Mutating a minibinder against a PRORP domain-containing protein

The target is the pentacotripeptide-repeat region of a PRORP domain-containing protein from Pentapetalae. Every structure and outcome here is computed, and none comes from an assay.

Target sequence: MDMIAVLTELERQEQVSLALMMFKVMQKQDWYKPDAYLYKDLIIALARAKKMDEVLQLWESMREENLFPDSQTYTEVIRGFLNHGSPADAMNIYEDMKNSPDPPEELPFRILLKGLLPHPLLRNKVKQDFEEIFPDSSIYDPPQEIFGAR

Starting binder, 76 residues: SELRKRLIKKLLKKAREVISALLNSGLKVRVRPNFDELEIAIKGEDKDGDYVIILVDVWKDGLVDVFIFKYSAEDQ

In silico complex, binder last:
Amino acid sequence: MDMIAVLTELERQEQVSLALMMFKVMQKQDWYKPDAYLYKDLIIALARAKKMDEVLQLWESMREENLFPDSQTYTEVIRGFLNHGSPADAMNIYEDMKNSPDPPEELPFRILLKGLLPHPLLRNKVKQDFEEIFPDSSIYDPPQEIFGAR
Amino acid sequence: SELRKRLIKKLLKKAREVISALLNSGLKVRVRPNFDELEIAIKGEDKDGDYVIILVDVWKDGLVDVFIFKYSAEDQ
Repeated sequence: MDMIAVLTELERQEQVSLALMMFKVMQKQDWYKPDAYLYKDLIIALARAKKMDEVLQLWESMREENLFPDSQTYTEVIRGFLNHGSPADAMNIYEDMKNSPDPPEELPFRILLKGLLPHPLLRNKVKQDFEEIFPDSSIYDPPQEIFGAR
Repeated sequence: SELRKRLIKKLLKKAREVISALLNSGLKVRVRPNFDELEIAIKGEDKDGDYVIILVDVWKDGLVDVFIFKYSAEDQ
């Protein structure tokens, strides 16, 4: 049985805990090292499953192997921390993303600007960075009346 | 344009689910749509003045996000 094919099918069926266990078994094999694509698939599946501690563990392992995530991976992990984790962890991933060699994309910034609404100091930093990086783009703020602006 | 119509349908479907859930919970609901931004902002407030702000956003990649922010009456 091809362990990579089984792991991919478990991720497709959203049986993420089993996929993670199989990944750890594969990772211990002397003849195998997971590639960036396999890390990406599992990290995104874990983030969508709200398993943010496991996301951090795999993130560190991926980075120790000098594998770098793409924009989709950054976006999904930031989304996961904003919805199911802490703003501080979301900001750590954000700072990692800003140091990425790839050109930044607007989407992860816009997700942060929404998720950080209760955190004005963090939000203002992201807003300042966005205006520097995307000077021709505008930022939409939700109606102040809805957020109880008094 | 056909893509935008599909995104607006996703936005409306999710927003109706959220509004219904808040109304069924006995909350006073206020709604502020912004279709240019593909966002619907929803406030649910209870009798004690505690409230929730929910943003329903549809992004250009077709994904839907629901941001939930809980506040006490003292936050108003």

The target's site combines charged helical residues (Glu76, Arg79, Arg110, Lys114, Glu145) with nonpolar ones (Leu107, Ile111, Ile146) and loops bearing Leu117, Pro118, Tyr140, Pro142, Pro143 and Phe147. The binder faces it with four strands and their loops. Each mutant is built on and compared with the template, the best design so far. All mutations are in the binder.

Mutant 1. True or false: R32F with L63I would boost affinity for the target.

Prediction: False; affinity falls sharply. In the template, Arg32 on strand 1 forms a salt bridge with target Glu145 and touches Ile146, while Leu63 on strand 4 lies against target Arg79. Phenylalanine removes a charge and isoleucine moves a branch toward the backbone, but the mutant has no reliable pose, and the old contacts do not establish why.

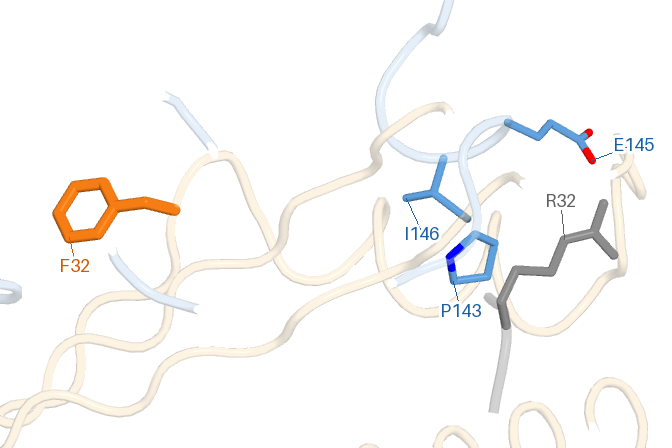
R32F laid onto the template's pose near target Pro143, Glu145 and Ile146, with the old side chain gray, the new one orange and target residues blue. Only one of the repeated predictions is pictured each time, with dashes for its possible hydrogen bonds; the discussion ignores those that don't recur across predictions.

Mutant 2. Suppose I53V and L63I were present. Would the binder become a poorer one?

Prediction: No, a better one. The smaller Val53 on strand 3 still meets target Ile146 and Phe147, and Ile63 keeps the contact with Arg79. Binder Tyr51 gains a hydrogen bond to the Phe147 backbone and Tyr71 packs against that residue, although Asn34 loses its hydrogen bond to target Tyr140. A snugger fit around Phe147 may explain the gain. Both mutations enter the template.

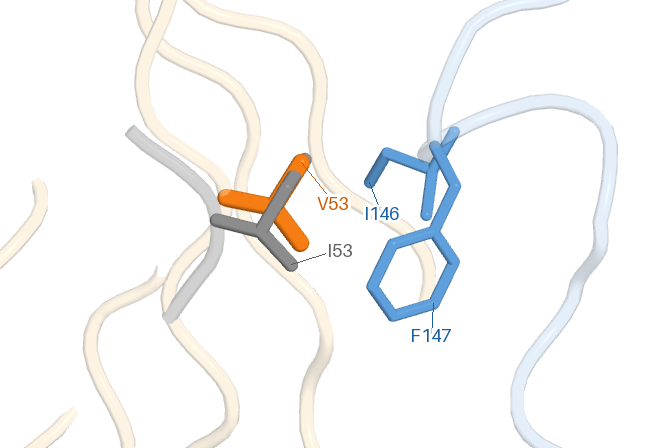
I53V beside target Ile146 and Phe147.

Mutant 3. Would N34Y, K43W, E45I and F69I together be considered affinity-maturing?

Prediction: No, they erode affinity severely, and the docking becomes uncertain. Template Phe69 on strand 4 covers target Leu117, Pro118 and Phe147, a nonpolar patch that isoleucine may fill less well. Tyrosine and tryptophan add bulk where Asn34 grazes target Tyr140 and Lys43 meets Ile146. Glu45 has no lasting contact. The blame cannot be divided.

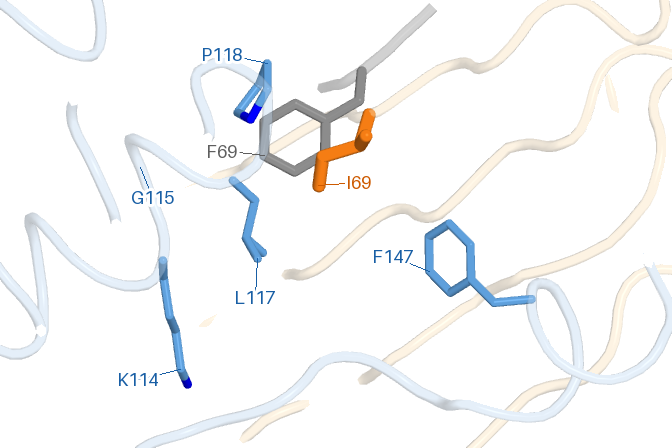
F69I with target Lys114, Gly115, Leu117, Pro118 and Phe147.

Mutant 4. Assume V53A and D57L were introduced on strand 3. Is binding predicted to drop?

Prediction: Yes, steeply, with no dependable pose. Alanine offers target Ile146 and Phe147 less surface than Val53 does. Leucine replaces Asp57, a salt-bridge partner of target Lys114, and may sit poorly beside that charged amine. Either could contribute.

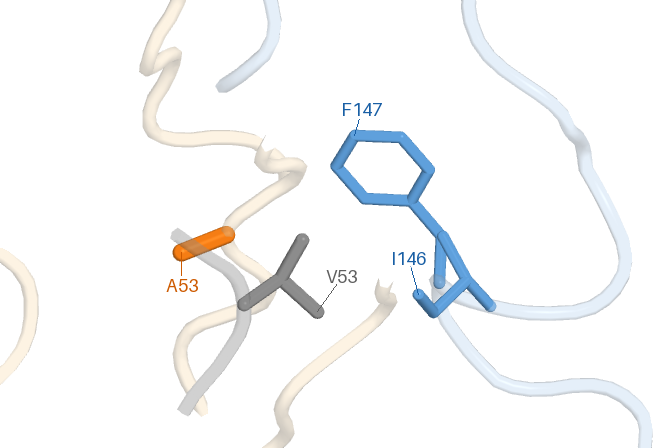
V53A laid onto the template's pose beside target Ile146 and Phe147.

Mutant 5. Assess whether the E37D, D61V variant is likely to gain or lose affinity.

Prediction: Likely to lose a great deal, and its placement is unresolved. Both positions are in loops. Glu37 rests on target Tyr140, and aspartate keeps its charge. Asp61, though near the like-charged target Glu76, pairs with Arg79 and touches Leu107. Valine cannot form that salt bridge, making it the likelier culprit.

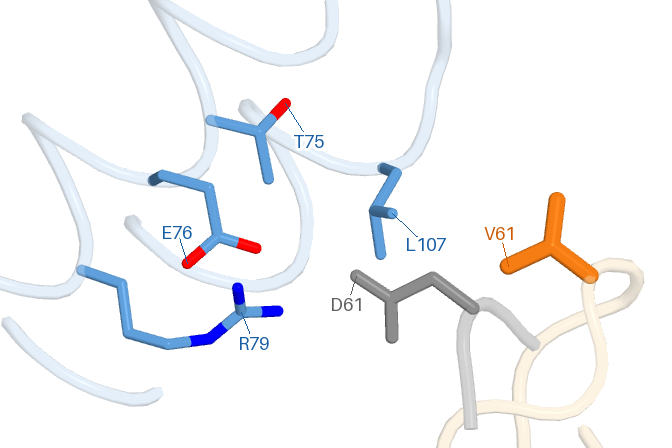
D61V with target Thr75, Glu76, Arg79 and Leu107.

Mutant 6. True or false: E39V with V53H would boost affinity.

Prediction: False; affinity drops heavily, and no convincing complex emerges. Glu39 on strand 2 pairs with target Lys114 and hydrogen-bonds to Tyr140, neither of which valine's side chain can do. Histidine brings a polar ring to the greasy spot by target Ile146 and Phe147. Both look like mismatches.

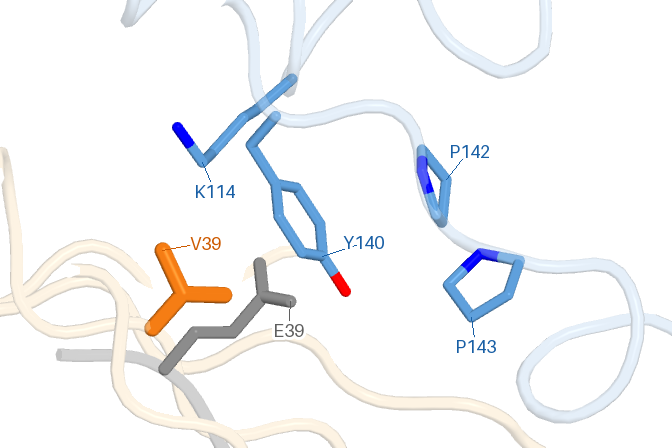
E39V with target Lys114, Tyr140, Pro142 and Pro143.

Mutant 7. Suppose L55I, W59D, I63M and I68V were present. Would the binder become a poorer one?

Prediction: Yes, a far poorer one, without a settled pose. Trp59 on strand 3 spans target Leu107, Ile111, Arg110 and Lys114, and a small, charged aspartate cannot replace its broad ring. That is the most drastic change, but Leu55 (against target Lys114, Pro142 and Phe147) and Ile63 (against Arg79) are also reshaped. Ile68 has no persistent target contact.

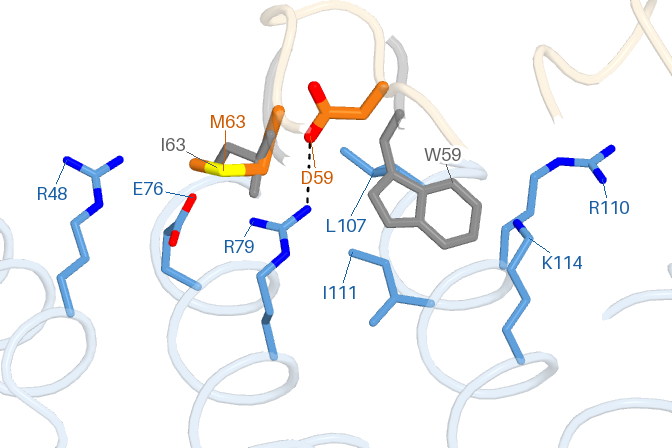
W59D and I63M with target Arg48, Glu76, Arg79, Leu107, Arg110, Ile111 and Lys114.

Mutant 8. Would R32F with K60E be considered affinity-maturing?

Prediction: Yes, the pair matures affinity. Phe32 gives up the salt bridge to target Glu145 but packs against it, Pro143 and Ile146. Loop residue 60, previously out of contact, now touches target Leu107, and its negative charge may suit the basic residues nearby. Binder Asn34 regains its hydrogen bond to Tyr140, while Glu39 and Ala41 lose some packing. R32F also appears in mutant 1, so its effect seems to depend on its company. Both mutations are carried forward.

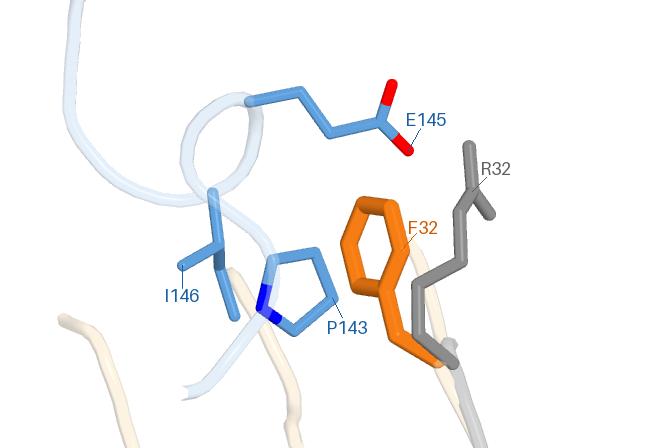
R32F with target Pro143, Glu145 and Ile146.

Mutant 9. Assume L23K and S25A were introduced. Is binding predicted to drop?

Prediction: No, it stays about level. Both lie on binder helix 1 and make no steady target contact before or after, which probably explains the indifference. The template is unchanged.

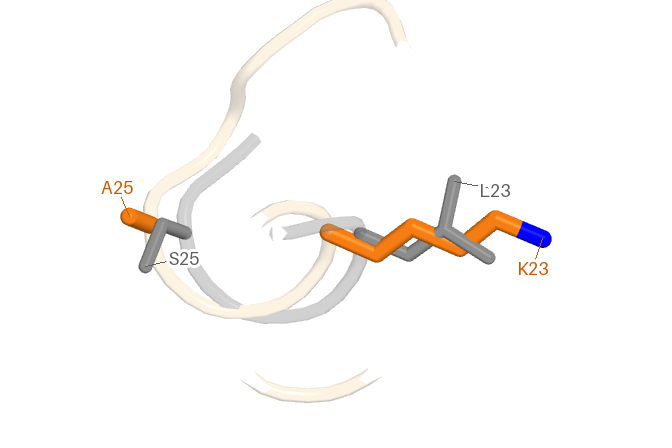
L23K and S25A, with no target residue close enough to draw.

Mutant 10. Assess whether the E37D, I42F, G49A, F67Y variant is likely to gain or lose affinity.

Prediction: Likely to lose it badly, with the binding geometry in doubt. Phe67 on strand 4 lies on target Lys114 and Gly115, where an added hydroxyl may not fit. Ile42 only brushes target Ile146 and Gly49 makes no regular contact, but enlarging them could strain the sheet. Residue 37 is shortened beside target Tyr140. No single cause can be assigned.

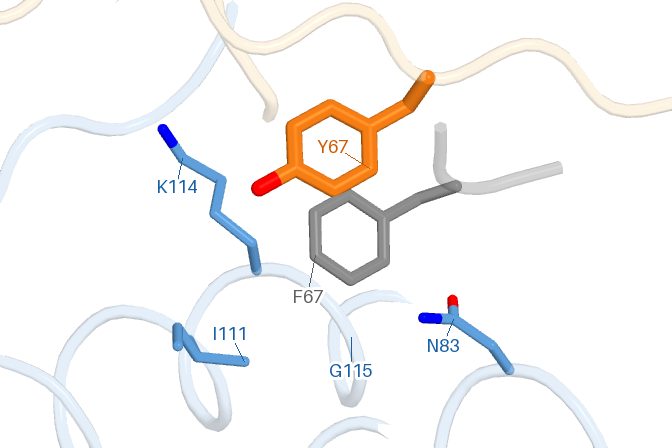
F67Y laid onto the template's pose near target Asn83, Ile111, Lys114 and Gly115.

Mutant 11. True or false: E37N, E39R, I63L and F67R together would boost affinity.

Prediction: False; affinity plunges, and the binder cannot be placed with confidence. Arginines replace Glu39 and Phe67, both in contact with target Lys114, so charge repulsion is plausible. E37N removes another acid, beside target Tyr140, while I63L restores the original residue facing Arg79.

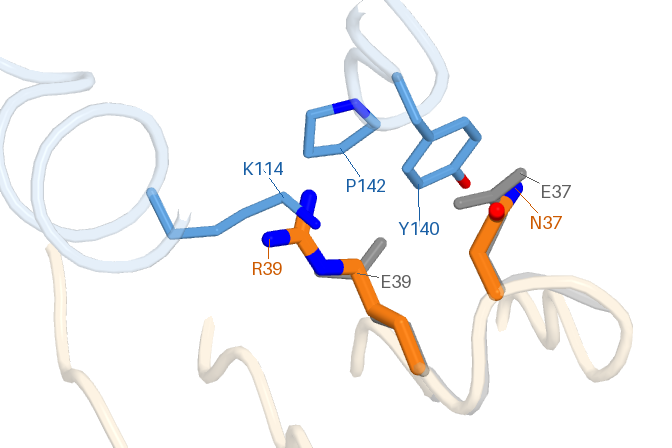
E37N and E39R laid onto the template's pose near target Lys114, Tyr140 and Pro142.

Mutant 12. Suppose R6L and K10M were present. Would the binder become a poorer one?

Prediction: Yes, much poorer, with no trustworthy pose. Neither helix 1 residue steadily touches the target, so contacts do not explain this. Swapping charged side chains for greasy ones might disturb the binder's own fold.

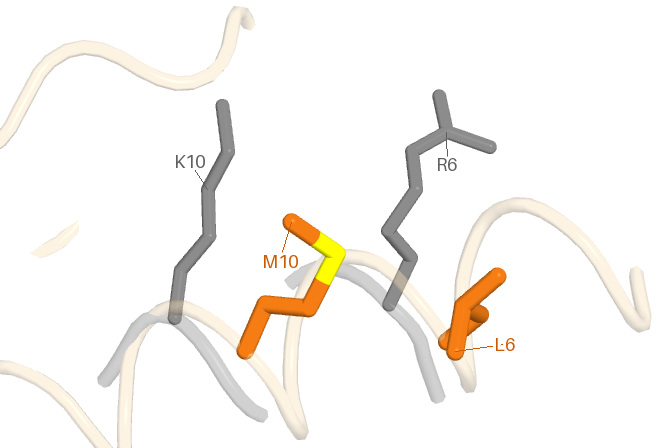
R6L and K10M laid onto the template's pose, with no target residue close enough to draw.

Mutant 13. Would W59D with Y71M be considered affinity-maturing?

Prediction: No, it erodes affinity greatly and leaves the docking unclear. The tryptophan covering target Leu107, Arg110, Ile111 and Lys114 is removed, as is the strand 4 tyrosine against Phe147. Both W59D mutants fare badly, suggesting that the ring matters, though neither tests it alone.

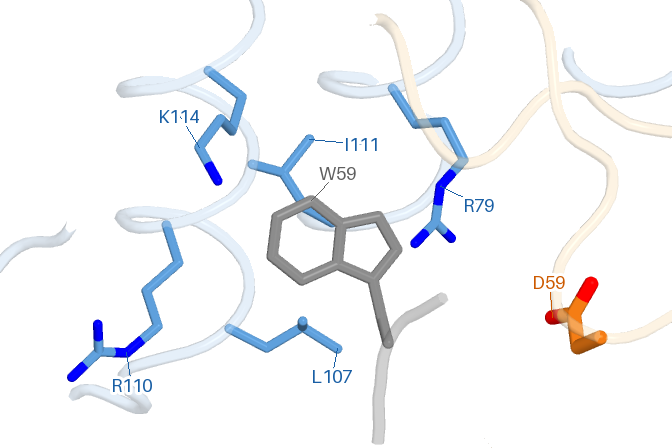
W59D laid onto the template's pose near target Arg79, Leu107, Arg110, Ile111 and Lys114.

Mutant 14. Assume L23K, D50N, D57N and V58A were introduced. Is binding predicted to drop?

Prediction: No, it rises. Asn57 only skims target Lys114, where aspartate made a salt bridge, so that bridge appears dispensable. Binder Glu39 trades its hydrogen bond to target Tyr140 for packing. Lys23 on the helix and Asn50 and Ala58 on strand 3 make no steady target contact. The contacts do not account for the gain, and all four mutations join the template.

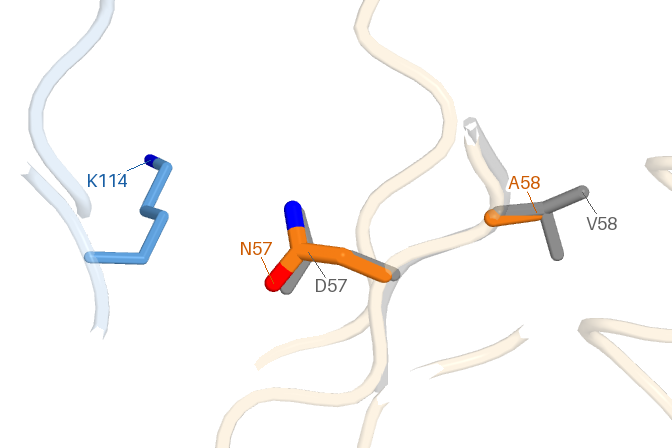
D57N and V58A with target Lys114.

Mutant 15. Assess whether the E37D, I63V variant is likely to gain or lose affinity.

Prediction: Likely neither; affinity probably holds. Asp37 stays on target Tyr140 and adds a salt bridge to Lys114, and Val63 still reaches Arg79. Binder Lys43 gains a hydrogen bond to the Ile146 backbone and Leu55 meets Lys114, but Asn34 loses its bond to Tyr140. Both shorter side chains seem tolerated, and the template stands.

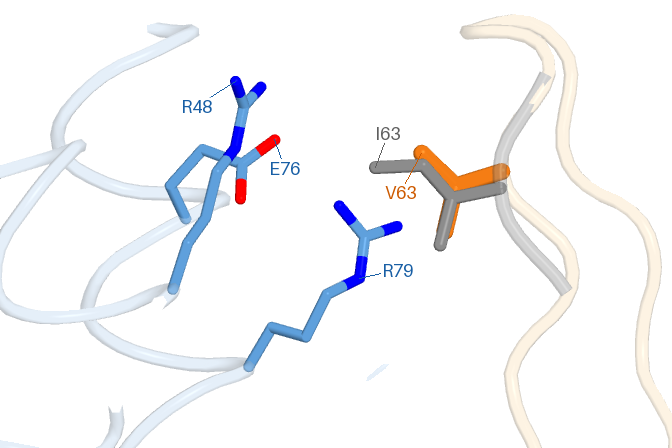
I63V with target Arg48, Glu76 and Arg79.

Mutant 16. True or false: N57D with Q76D would boost affinity.

Prediction: False; affinity stays about level. Asp57 restores the salt bridge to target Lys114. At the binder's tail, where Gln76 hardly reaches target Gly148, Asp76 packs against Gly148 and Ala149 and hydrogen-bonds to the latter's backbone. Such polar contacts may only repay the cost of shedding water. Neither mutation is kept.

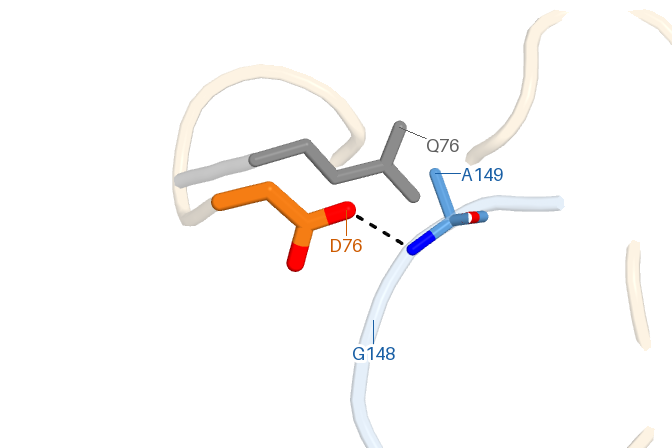
Q76D beside target Gly148 and Ala149.

Mutant 17. Suppose E37D and F67A were present. Would the binder become a poorer one?

Prediction: Yes, a far poorer one. Asp37 keeps the contact with target Tyr140, but Ala67 no longer reaches Lys114 and Gly115, and binder Asp65 loses its packing against Arg79. Since E37D is tolerated in mutant 15, the missing ring is the probable cause. Glycine has no side chain, so a flat ring can lie close against the helix there.

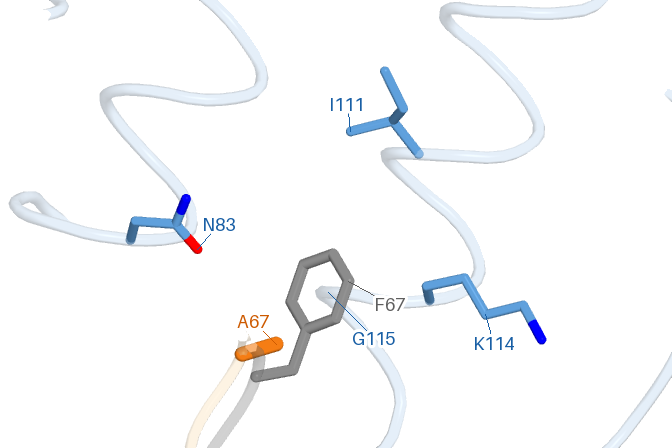
F67A with target Asn83, Ile111, Lys114 and Gly115.

Mutant 18. Would A41K with N57K be considered affinity-maturing?

Prediction: No, affinity erodes sharply, and no firm pose is found. Ala41 on strand 2 lightly touches target Ile146, and Asn57 does the same with Lys114. A long lysine may crowd the first spot and be repelled at the second.

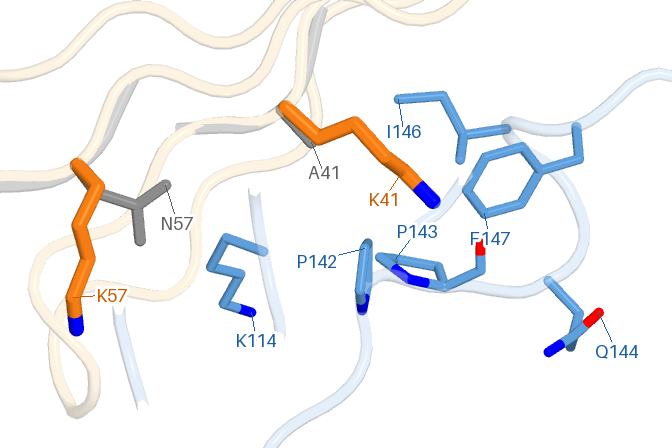
A41K and N57K laid onto the template's pose near target Lys114, Pro142, Pro143, Gln144, Ile146 and Phe147.

Mutant 19. Assume E39Q and Q76L were introduced. Is binding predicted to drop?

Prediction: Yes, by a wide margin. Gln39 still lies on target Tyr140 but loses the salt bridge to Lys114. Leu76 packs against target Gly148, binder Asn57 gains a hydrogen bond to Lys114, and Phe67 reaches Asn83, yet these do not compensate. The lost charge is the likelier cause, although it is not tested alone.

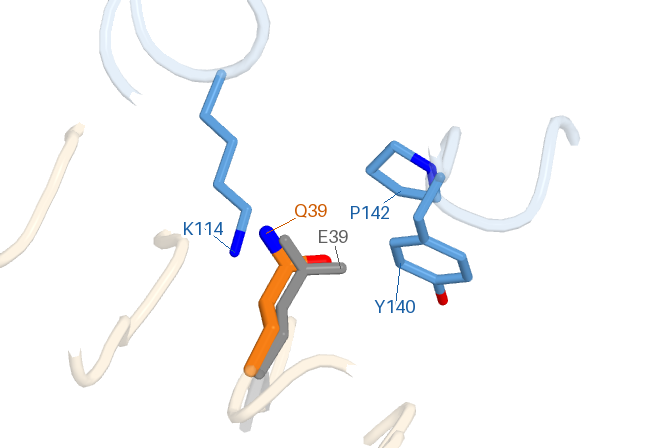
E39Q with target Lys114, Tyr140 and Pro142.

The best design overall is mutant 14, carrying L23K, R32F, D50N, I53V, D57N, V58A, K60E and L63I. It is predicted to bind far better than the starting binder, and its modelled interface is confident.

Final sequence: SELRKRLIKKLLKKAREVISALKNSGLKVRVFPNFDELEIAIKGEDKDGNYVVILVNAWEDGIVDVFIFKYSAEDQ

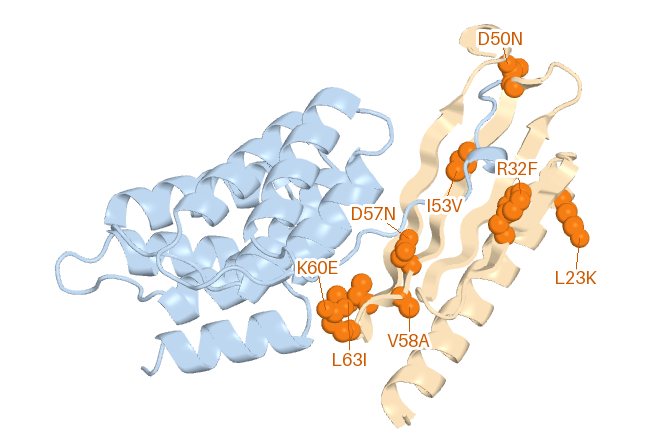
The whole final complex, with the target pale blue, the binder pale orange and side chains that differ from the start shown as orange spheres.

Against this target, the predictions favor a sheet rich in aromatic side chains. Binder Trp59 covers target Leu107 and Ile111, Phe67 lies over Lys114 and Gly115, and Phe69 meets Leu117 and Pro118. Binder Phe32, Tyr51, Val53, Leu55 and Tyr71 surround the target stretch from Pro142 to Gly148. A modest aliphatic residue, isoleucine or valine, suits binder position 63.

They also favor acids facing the target's basic residues: binder Glu39 for Lys114, and Asp61 and Asp65 for Arg79. Binder Arg30 pairs with target Glu145. Position 37 accepts either acid, and position 57 accepts asparagine or aspartate.

The predictions disfavor stripping the rings from binder positions 59 and 67, removing the acids at 39 and 61, placing positive charge near target Lys114, and making Arg6 and Lys10 on the binder's helix nonpolar. Because every mutant combines changes, these preferences remain inferences.